# Shaping an antibody interface against a fungal lectin domain

The target is the ricin B-type lectin domain of the probable alpha-galactosidase A from Aspergillus fumigatus. The site is built mostly from loops, which present nonpolar side chains alongside polar groups and exposed backbone.

Target sequence: CSTVIPTGIVFNTASGNCLTDENGERVGFEACRGSETQIWQVSELGYLRPLSRTSHCLTGGSQASVQLCTEQKNQQWAYAITGILKNEHTEMCLTEGTGISQCGFERDSQVFGLPSGVDIKP

The binder is an antibody Fv with a heavy chain (HC) and a light chain (LC), each numbered sequentially rather than by an antibody convention.

Starting design: VH: QVQLQQSGPRLVRPSQTLSLTCAISGDSLSSRGVLASWIRQSPSRGLEWLGRTSFGPDGGDDYAVSVKSRITVNPDTSRNQFTLQLNSVTPEDTALYYCARDDLASGSSPFVFYYWGQGTLVTVSS VL: QSALTQPASVSGSPGQSITISCTGTSSDVGSLILVSWYQQHPDKAPKVLLYEVSNRPSGVSSRFSGSKSGNTASLTISGLQAEDQADYHCSSLDSSQGTVFGGGTKLTVL

A model of the two together, with the target as the first chain:
Amino acid sequence: CSTVIPTGIVFNTASGNCLTDENGERVGFEACRGSETQIWQVSELGYLRPLSRTSHCLTGGSQASVQLCTEQKNQQWAYAITGILKNEHTEMCLTEGTGISQCGFERDSQVFGLPSGVDIKP
Amino acid sequence: QVQLQQSGPRLVRPSQTLSLTCAISGDSLSSRGVLASWIRQSPSRGLEWLGRTSFGPDGGDDYAVSVKSRITVNPDTSRNQFTLQLNSVTPEDTALYYCARDDLASGSSPFVFYYWGQGTLVTVSS
Amino acid sequence: QSALTQPASVSGSPGQSITISCTGTSSDVGSLILVSWYQQHPDKAPKVLLYEVSNRPSGVSSRFSGSKSGNTASLTISGLQAEDQADYHCSSLDSSQGTVFGGGTKLTVL
């Protein structure tokens, strides 16, 4: 089978820090070390699943978290050419430091690189 | 085209600090990448990554375990360069030193050494 | 004693295909998803051939391809040519060591 889910790091382009699956439902940004807590599968529907817990999805709400995948819009992320990751439910952006905040193009904390081959369809 | 030009001494005495500079031309330090690294090469150890710095104000530096007590890598965005300082050198630090940088416009990962300097052979001896 | 093990040397004749392996010495299979490969001719800086297992930067010949199976990544050079004679290095992230390189593989053509 030639179909491969794009898999790799999600990193802030200003800091170089990696999106990291942390204990409990926490998610944050830490120095990249290549562990499964920092390797994410990115589906074409915009779900981000850490290799450390592939049944779980990056989830947007009052804060960013990693929760059991429900396939609801709060776990879907749109990736713009500007590098922002916007939650389809909250309309807010993944943000290093605060977790999730209002989207703004001049904010270095909201611009991310994703694994090669990512193609999130509308 | 983007080029990395290295400068610094080729002979350093034991216990002194080795300082090297990597200047970037053809683009700015931060415009196409996020991380800048120093790597050295010797017959006994092959290629050995020493450390890296990021260009953001809250970016993290990371250093190889073998040298982290003695090393600093600093960006200087105003001069479009970054530096290596390695303190308390011994003859085991004799190596060919390279600077390297990513290119996010040409690759998707900051941990890819896309551009390399020409190399500086540094000898540590009395 | 790198976290990544490569054969010391490989050889092949012009026109053949050869494969160079890069094996993680830990169970950090996820870290090989980030493997990159570098070609180094004598007295020259390394040049990136592949990143994230199999992606080729612009300007790198399609004769260079990459794959991964379990804890081993592979670089394959098809249609071997004299100018392919060089040292080849793999690199990845290691959860305890940061960025690591394999020990390098000397490819001899003919």
């Amino acid at each position: 089978c030639s179909t491969v889910i794009p898999t790799g790091i999600v990193f802030n382009t200003a800091s170089g820090n990696c999106l990291t699956d942390e204990n409990g439902e926490r998610v944050g940004f830490e120095a990249c070390r290549g562990s499964e807590t920092q390797i994410w599968q990115v589906s074409e529907l915009g779900y981000l699943r850490p290799l450390s817990r592939t049944s779980h999805c990056l989830t947007g709400g009052s804060q960013a978290s990693v929760q059991l995948c429900t396939e609801q819009k709060n776990q879907q992320w749109a990736y713009a050419i500007t590098g922002i990751l916007k939650n389809e439910h909250t309309e807010m952006c993944l943000t290093e430091g605060t977790g999730i905040s209002q989207c703004g193009f001049e904010r270095d904390s909201q611009v991310f690189g994703l694994p090669s081959g990512v193609d999130i369809k509308p | 085209q983007v080029q990395l030009q290295q400068s610094g001494p080729r002979l350093v005495r034991p216990s002194q600090t080795l300082s090297l500079t990597c200047a970037i031309s053809g683009d700015s330090l931060s415009s196409r990448g996020v991380l800048a690294s120093w790597i050295r090469q010797s017959p006994s150890r092959g290629l050995e990554w020493l450390g890296r710095t990021s260009f953001g104000p809250d970016g993290g530096d990371d250093y190889a375990v073998s040298v982290k007590s003695r090393i600093t890598v600093n960006p200087d965005t105003s001069r479009n360069q970054f530096t290596l300082q390695l303190n308390s050198v011994t003859p085991e630090d004799t190596a060919l030193y390279y600077c390297a940088r990513d290119d996010l416009a040409s690759g998707s990962s900051p941990f890819v050494f896309y551009y390399w300097g020409q190399g500086t052979l540094v000898t540590v001896s009395s | 004693q790198s976290a990544l093990t490569q054969p010391a040397s490989v050889s092949g004749s012009p026109g053949q295909s050869i494969t160079i392996s890069c094996t993680g010495t830990s169970s950090d299979v996820g870290s090989l998803i980030l493997v990159s490969w570098y070609q180094q001719h004598p007295d020259k800086a390394p040049k990136v051939l592949l990143y994230e297992v199999s992606n080729r930067p612009s300007g790198v010949s399609s004769r260079f391809s990459g794959s991964k199976s379990g804890n081993t990544a592979s670089l394959t050079i098809s249609g071997l040519q004299a100018e392919d004679q060089a040292d080849y290095h793999c690199s990845s992230l290691d959860s305890s060591q940061g960025t690591v390189f394999g020990g390098g593989t000397k490819l001899t053509v003919l």

All structures and binding outcomes described here come from computation, not from experiment.

At the start, the CDR-H3 loop rests against target Ile9, Phe11, Thr13 and Cys32, while CDR-H2 hydrogen-bonds to the backbone of target Ala14 and Ser15. The LC covers target Thr7, Ile9, Ile39 and the stretch from Cys32 to Gly34, and hydrogen-bonds to target Ser116. Each variant is built on, and compared with, the best design so far, called the reference.

## Variant 1: LC Ser95Glu

LC Ser95Glu, in CDR-L3, leaves predicted affinity about the same. The serine makes a backbone-to-backbone hydrogen bond with target Arg33. The glutamate also bonds to Arg33 through its backbone and lies against it, but forms no salt bridge. Neighboring opposite charges do not necessarily pair, and the starting design remains the reference.

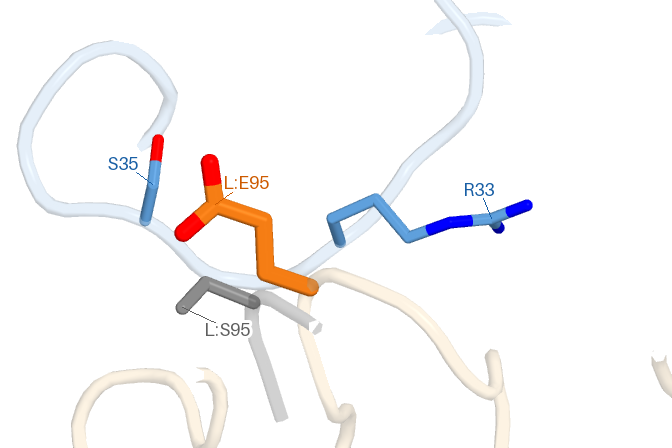
LC Ser95Glu beside target Arg33 and Ser35, with the old side chain in gray, the new one in orange and target residues in blue. Throughout, dashed lines are the polar contacts of just the one model drawn; the discussion ignores those that don't recur across predictions.

## Variant 2: HC Gly56Arg

With HC Gly56Arg, in CDR-H2, computed binding goes up. The glycine's backbone hydrogen bond to target Ala14 gives way to packing against that residue, and the arginine forms a salt bridge with target Asp108. Nearby, HC Gly60 gains a backbone hydrogen bond to target Ser15. The likely benefit is a positive charge on a side chain long enough to reach the aspartate. This variant becomes the reference.

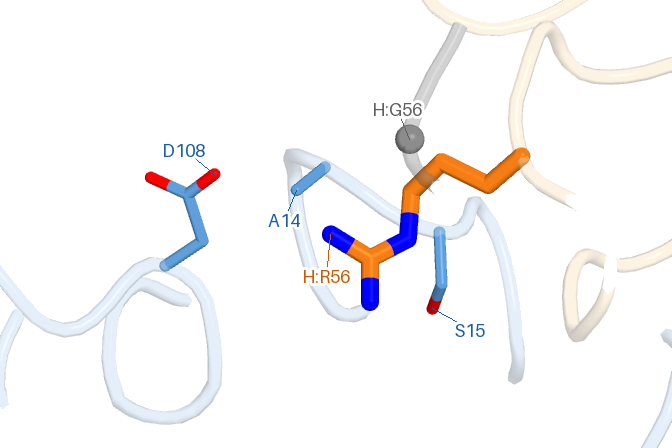
HC Gly56Arg with target Ala14, Ser15 and Asp108.

## Variant 3: HC Arg56Tyr and HC Gly59Leu

Combining HC Arg56Tyr and HC Gly59Leu in CDR-H2 makes predicted affinity far lower. In the reference, the arginine pairs with target Asp108 and the glycine grazes target Ser15 and Asn17. The variant cannot be placed reliably on the target, so its contacts are unknown. Lost charge, crowding or reduced loop flexibility could each contribute. Neither mutation is kept.

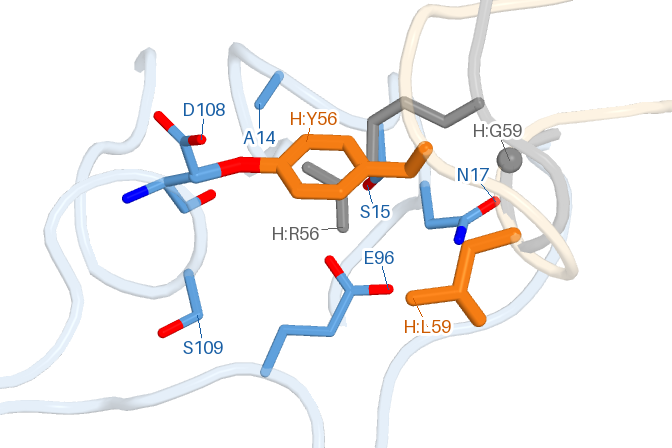
HC Arg56Tyr and HC Gly59Leu with target residues including Ala14, Ser15, Asn17 and Asp108.

## Variant 4: HC Gly107Phe

Computed binding holds roughly steady after HC Gly107Phe, in CDR-H3. The glycine has no persistent partner, whereas the aromatic ring meets target Thr13, Gly83 and Val111. Elsewhere, HC Leu104 gains contact with target Gly16, and LC Ile33 loses contact with target Ile39. The contacts do not make clear why the added packing brings no advantage. The reference keeps its glycine.

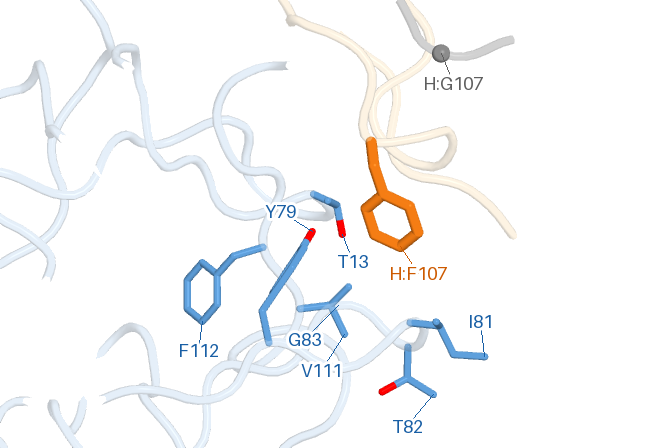
HC Gly107Phe near target Thr13, Gly83 and Val111, with the old binder superimposed on the new pose.

## Variant 5: LC Gly98Gln

LC Gly98Gln, in CDR-L3, sends computed binding sharply down. The glycine only brushes target Arg33, yet with glutamine there is no dependable model of the complex. Glycine fits tight spaces and backbone angles that other residues tolerate poorly, so its role here may be structural. The mutation is dropped.

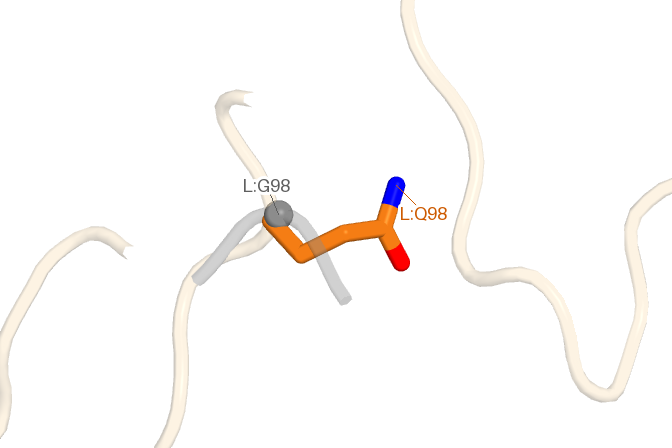
LC Gly98Gln, with the old binder superimposed on the new pose and no target residue near enough to draw.

## Variant 6: LC Ile33Leu

Predicted affinity is probably lower with LC Ile33Leu, in CDR-L1. Isoleucine touches target Thr7 and Ile39, while leucine retains only Thr7. These side chains have the same size but branch at different carbons, which may explain the lost contact. The reference is unchanged.

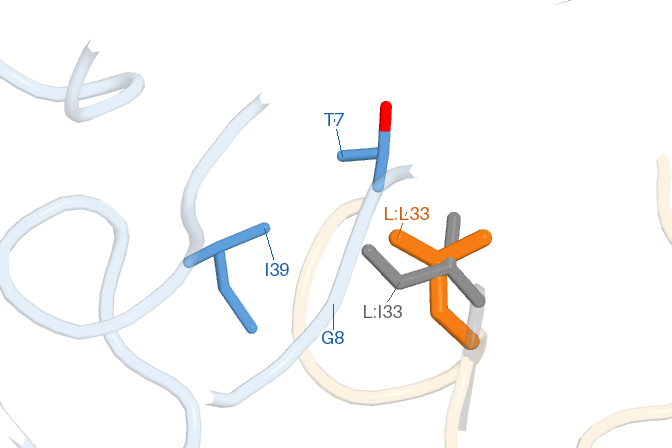
LC Ile33Leu with target Thr7, Gly8 and Ile39.

## Variant 7: HC Gly60Lys

HC Gly60Lys, in CDR-H2, gives higher predicted affinity. In place of the glycine's backbone bond to target Ser15, the lysine bonds through its backbone to target Asn17. It also lies along target Asn17, Glu30 and Ala31 and hydrogen-bonds to the backbone of target Phe29. Lysine offers a flexible hydrocarbon stem ending in a hydrogen-bond donor, which plausibly suits this short strand and its acidic residue. The mutation joins HC Arg56 in the reference.

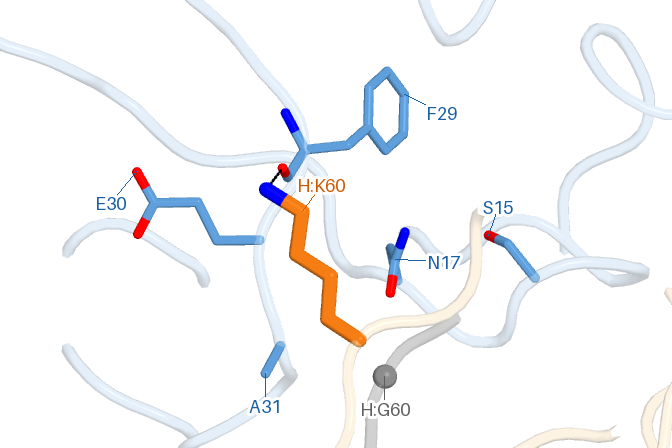
HC Gly60Lys with target Ser15, Asn17, Phe29, Glu30 and Ala31.

## Variant 8: HC Arg56Leu

Computed binding goes down steeply with HC Arg56Leu. Leucine preserves the contact with target Ala14 but cannot form the salt bridge to target Asp108. Along the same loop, HC Asp58 and HC Lys60 lose their backbone bonds to target Asn17. This single mutation suggests that nonpolar contact is a poor substitute for the charge pair, which may also help position CDR-H2. Arginine stays.

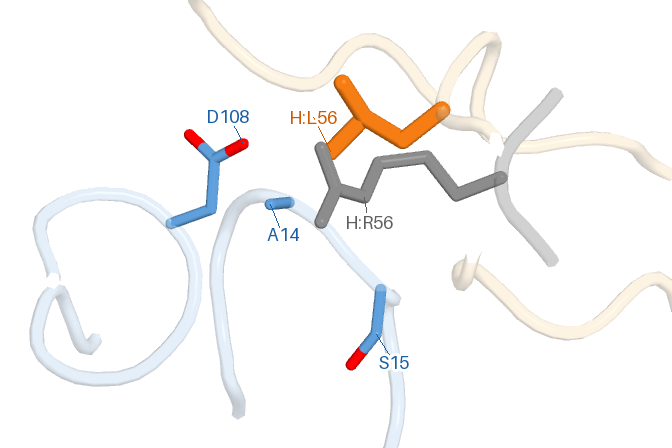
HC Arg56Leu with target Ala14, Ser15 and Asp108.

## Variant 9: HC Ala105Glu and LC Ser95Glu

Together, HC Ala105Glu and LC Ser95Glu leave predicted affinity essentially unchanged. HC position 105, in CDR-H3, only skims target Phe11 and Thr13 with either side chain. LC position 95 keeps its backbone bond to target Arg33 and its contact with target Ser35. Marginal or backbone-mediated contacts often tolerate substitution, as these appear to. Neither mutation is carried forward.

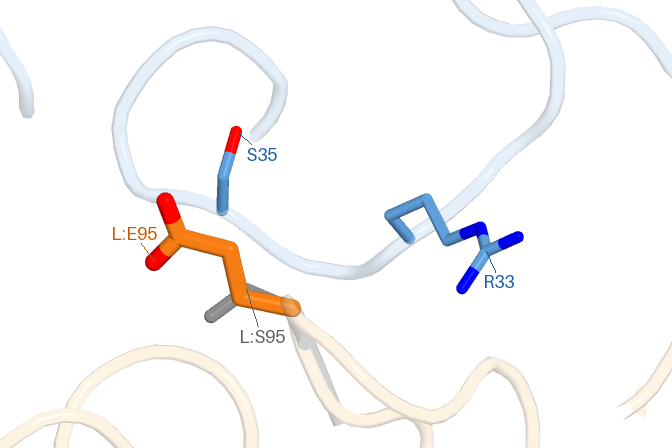
LC Ser95Glu with target Arg33 and Ser35.

## Variant 10: HC Lys60Tyr and HC Leu104Phe

Predicted affinity is much lower when HC Lys60Tyr accompanies HC Leu104Phe. The tyrosine settles against target Ser15, Gly16 and Asn17, giving up the lysine's reach to target Phe29, Glu30 and Ala31. In CDR-H3, phenylalanine meets target Phe11 and Thr13, as leucine does. The binder also shifts on the target. Losing the lysine contacts is a plausible cause, but extra bulk at HC position 104 cannot be excluded. The reference stands.

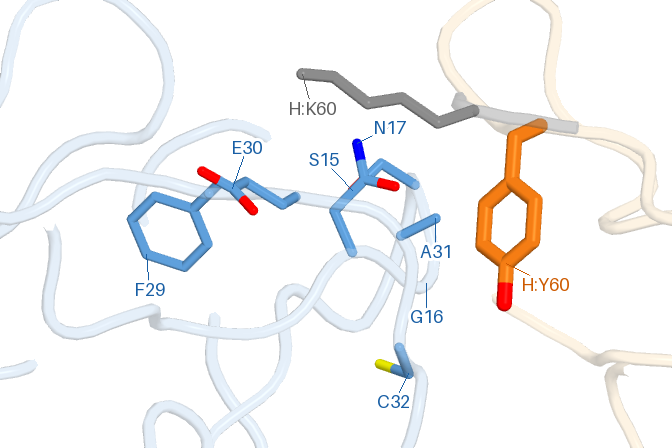
HC Lys60Tyr with target Ser15 to Asn17 and Phe29 to Cys32.

## Variant 11: HC Asp58Gly and LC Ser95Pro

HC Asp58Gly paired with LC Ser95Pro brings computed binding down. The glycine, in CDR-H2, keeps the backbone bond to target Asn17 and removes a negative charge close to target Glu96. The proline still touches target Ser35 but loses the backbone bond to target Arg33, perhaps because proline has no amide hydrogen to donate. The salt bridge between HC Arg56 and target Asp108 also disappears. These losses may outweigh any relief of repulsion, although the two mutations' effects cannot be separated. Both are discarded.

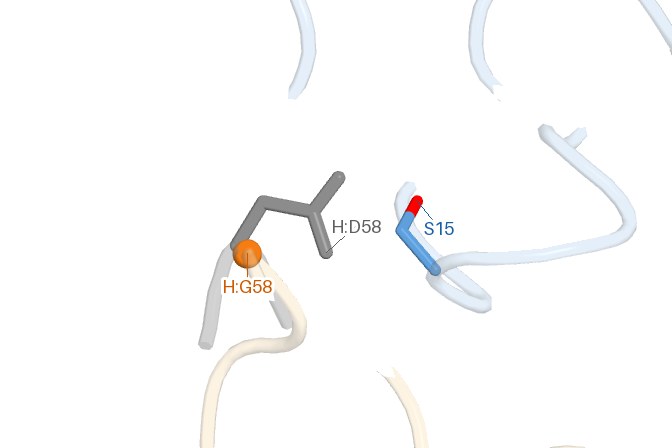
HC Asp58Gly beside target Ser15.

## Variant 12: HC Gly107Phe and LC Ile33Leu

When HC Gly107Phe and LC Ile33Leu are combined, computed binding goes up slightly. Where the glycine makes no lasting contact, the ring lies against target Thr13, Val111, Phe112 and Gly113. LC position 33 trades target Gly8 and Ile39 for Thr7, and LC Asp94 gains a backbone bond to target Arg33.

Neither mutation helps alone in variants 4 and 6, but those lack HC Lys60. The small gain could therefore reflect either the pairing or the changed background. Both mutations enter the reference.

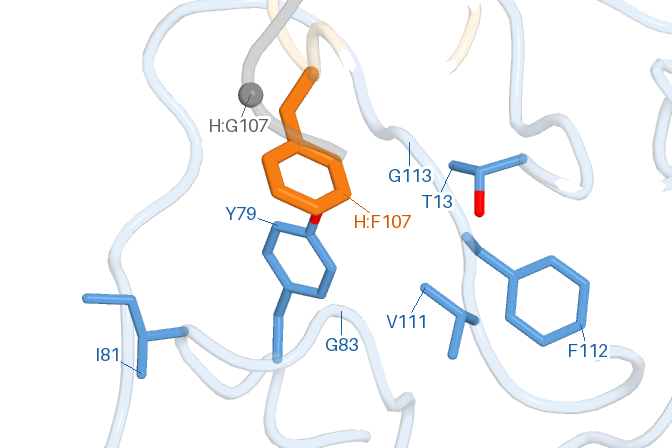
HC Gly107Phe with target residues including Thr13, Val111, Phe112 and Gly113.

## Variant 13: HC Ser108Ile and HC Ser109Pro

The adjacent CDR-H3 mutations HC Ser108Ile and HC Ser109Pro yield higher predicted affinity. Position 108 stays peripheral, exchanging a glancing contact with target Ser116 for one with target Phe11. At position 109, serine has no regular partner, whereas proline sits against target Ile9 and Phe11. Neighboring HC Pro110 loses target Ile9 and gains target Gly16. Proline may both cover nonpolar surface and stiffen the loop, but the result belongs to the pair, and both are kept.

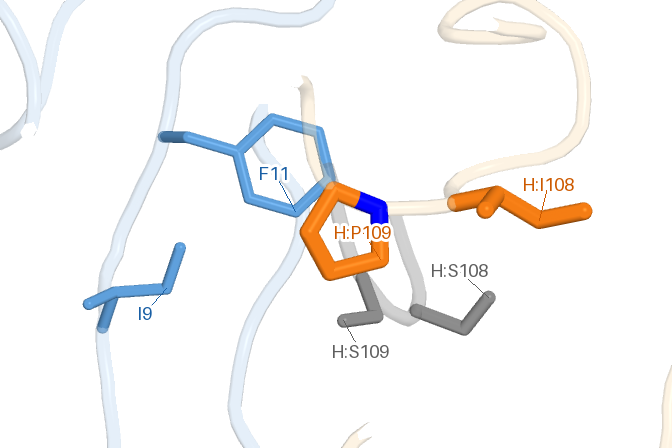
HC Ser108Ile and HC Ser109Pro with target Ile9 and Phe11, the old binder superimposed on the new pose.

## Variant 14: HC Leu104Ser

HC Leu104Ser makes little difference to computed binding. Leucine contacts target Phe11, Thr13 and Gly16. Serine gives up Gly16 but adds a hydrogen bond to the Thr13 backbone, which may compensate for its smaller surface. Leucine is retained.

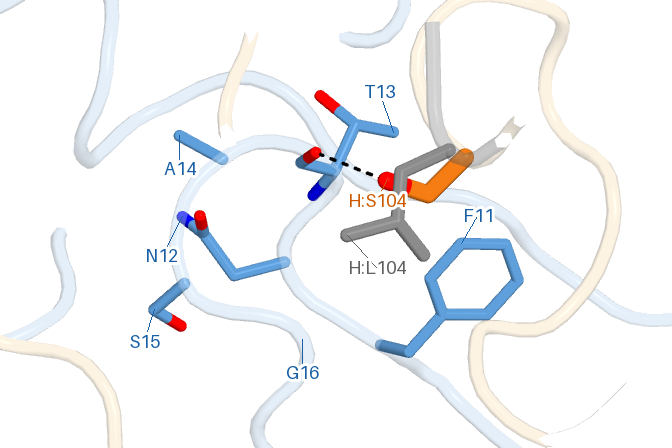
HC Leu104Ser with target Phe11 through Gly16.

## What the predictions favor at this site

The best design is variant 13, whose predicted affinity is far higher than that of the start and whose interface is modelled with confidence. It carries HC Gly56Arg, Gly60Lys, Gly107Phe, Ser108Ile and Ser109Pro, together with LC Ile33Leu.

Final design: VH: QVQLQQSGPRLVRPSQTLSLTCAISGDSLSSRGVLASWIRQSPSRGLEWLGRTSFRPDGKDDYAVSVKSRITVNPDTSRNQFTLQLNSVTPEDTALYYCARDDLASFIPPFVFYYWGQGTLVTVSS VL: QSALTQPASVSGSPGQSITISCTGTSSDVGSLLLVSWYQQHPDKAPKVLLYEVSNRPSGVSSRFSGSKSGNTASLTISGLQAEDQADYHCSSLDSSQGTVFGGGTKLTVL

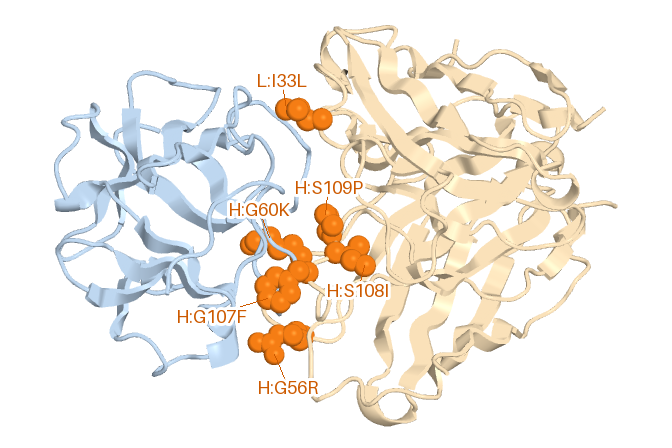
The final complex, with the target in pale blue, the binder in pale orange and side chains that differ from the start as orange spheres.

The predictions most clearly favor long, positively charged side chains in CDR-H2: HC Arg56 to pair with target Asp108, and HC Lys60 to lie along target Asn17, Glu30 and Ala31.

In CDR-H3 they favor a largely nonpolar face. HC Pro109, Pro110 and Phe111 together cover target Ile9 and Phe11, while HC Phe107 reaches target Val111 to Gly113, although the gains in this loop come only from paired mutations. LC Leu34 and Leu93 extend the packing to target Ile39 and Cys32 to Gly34. There is latitude at HC position 104, which accepts leucine or serine, and at HC 105 and LC 95, which tolerate glutamate.

The predictions argue against removing the charge at HC position 56 or replacing LC Gly98 with glutamine. They also disfavor the pairs HC Tyr56 with HC Leu59, HC Tyr60 with HC Phe104, and HC Gly58 with LC Pro95, without showing which member of each is responsible.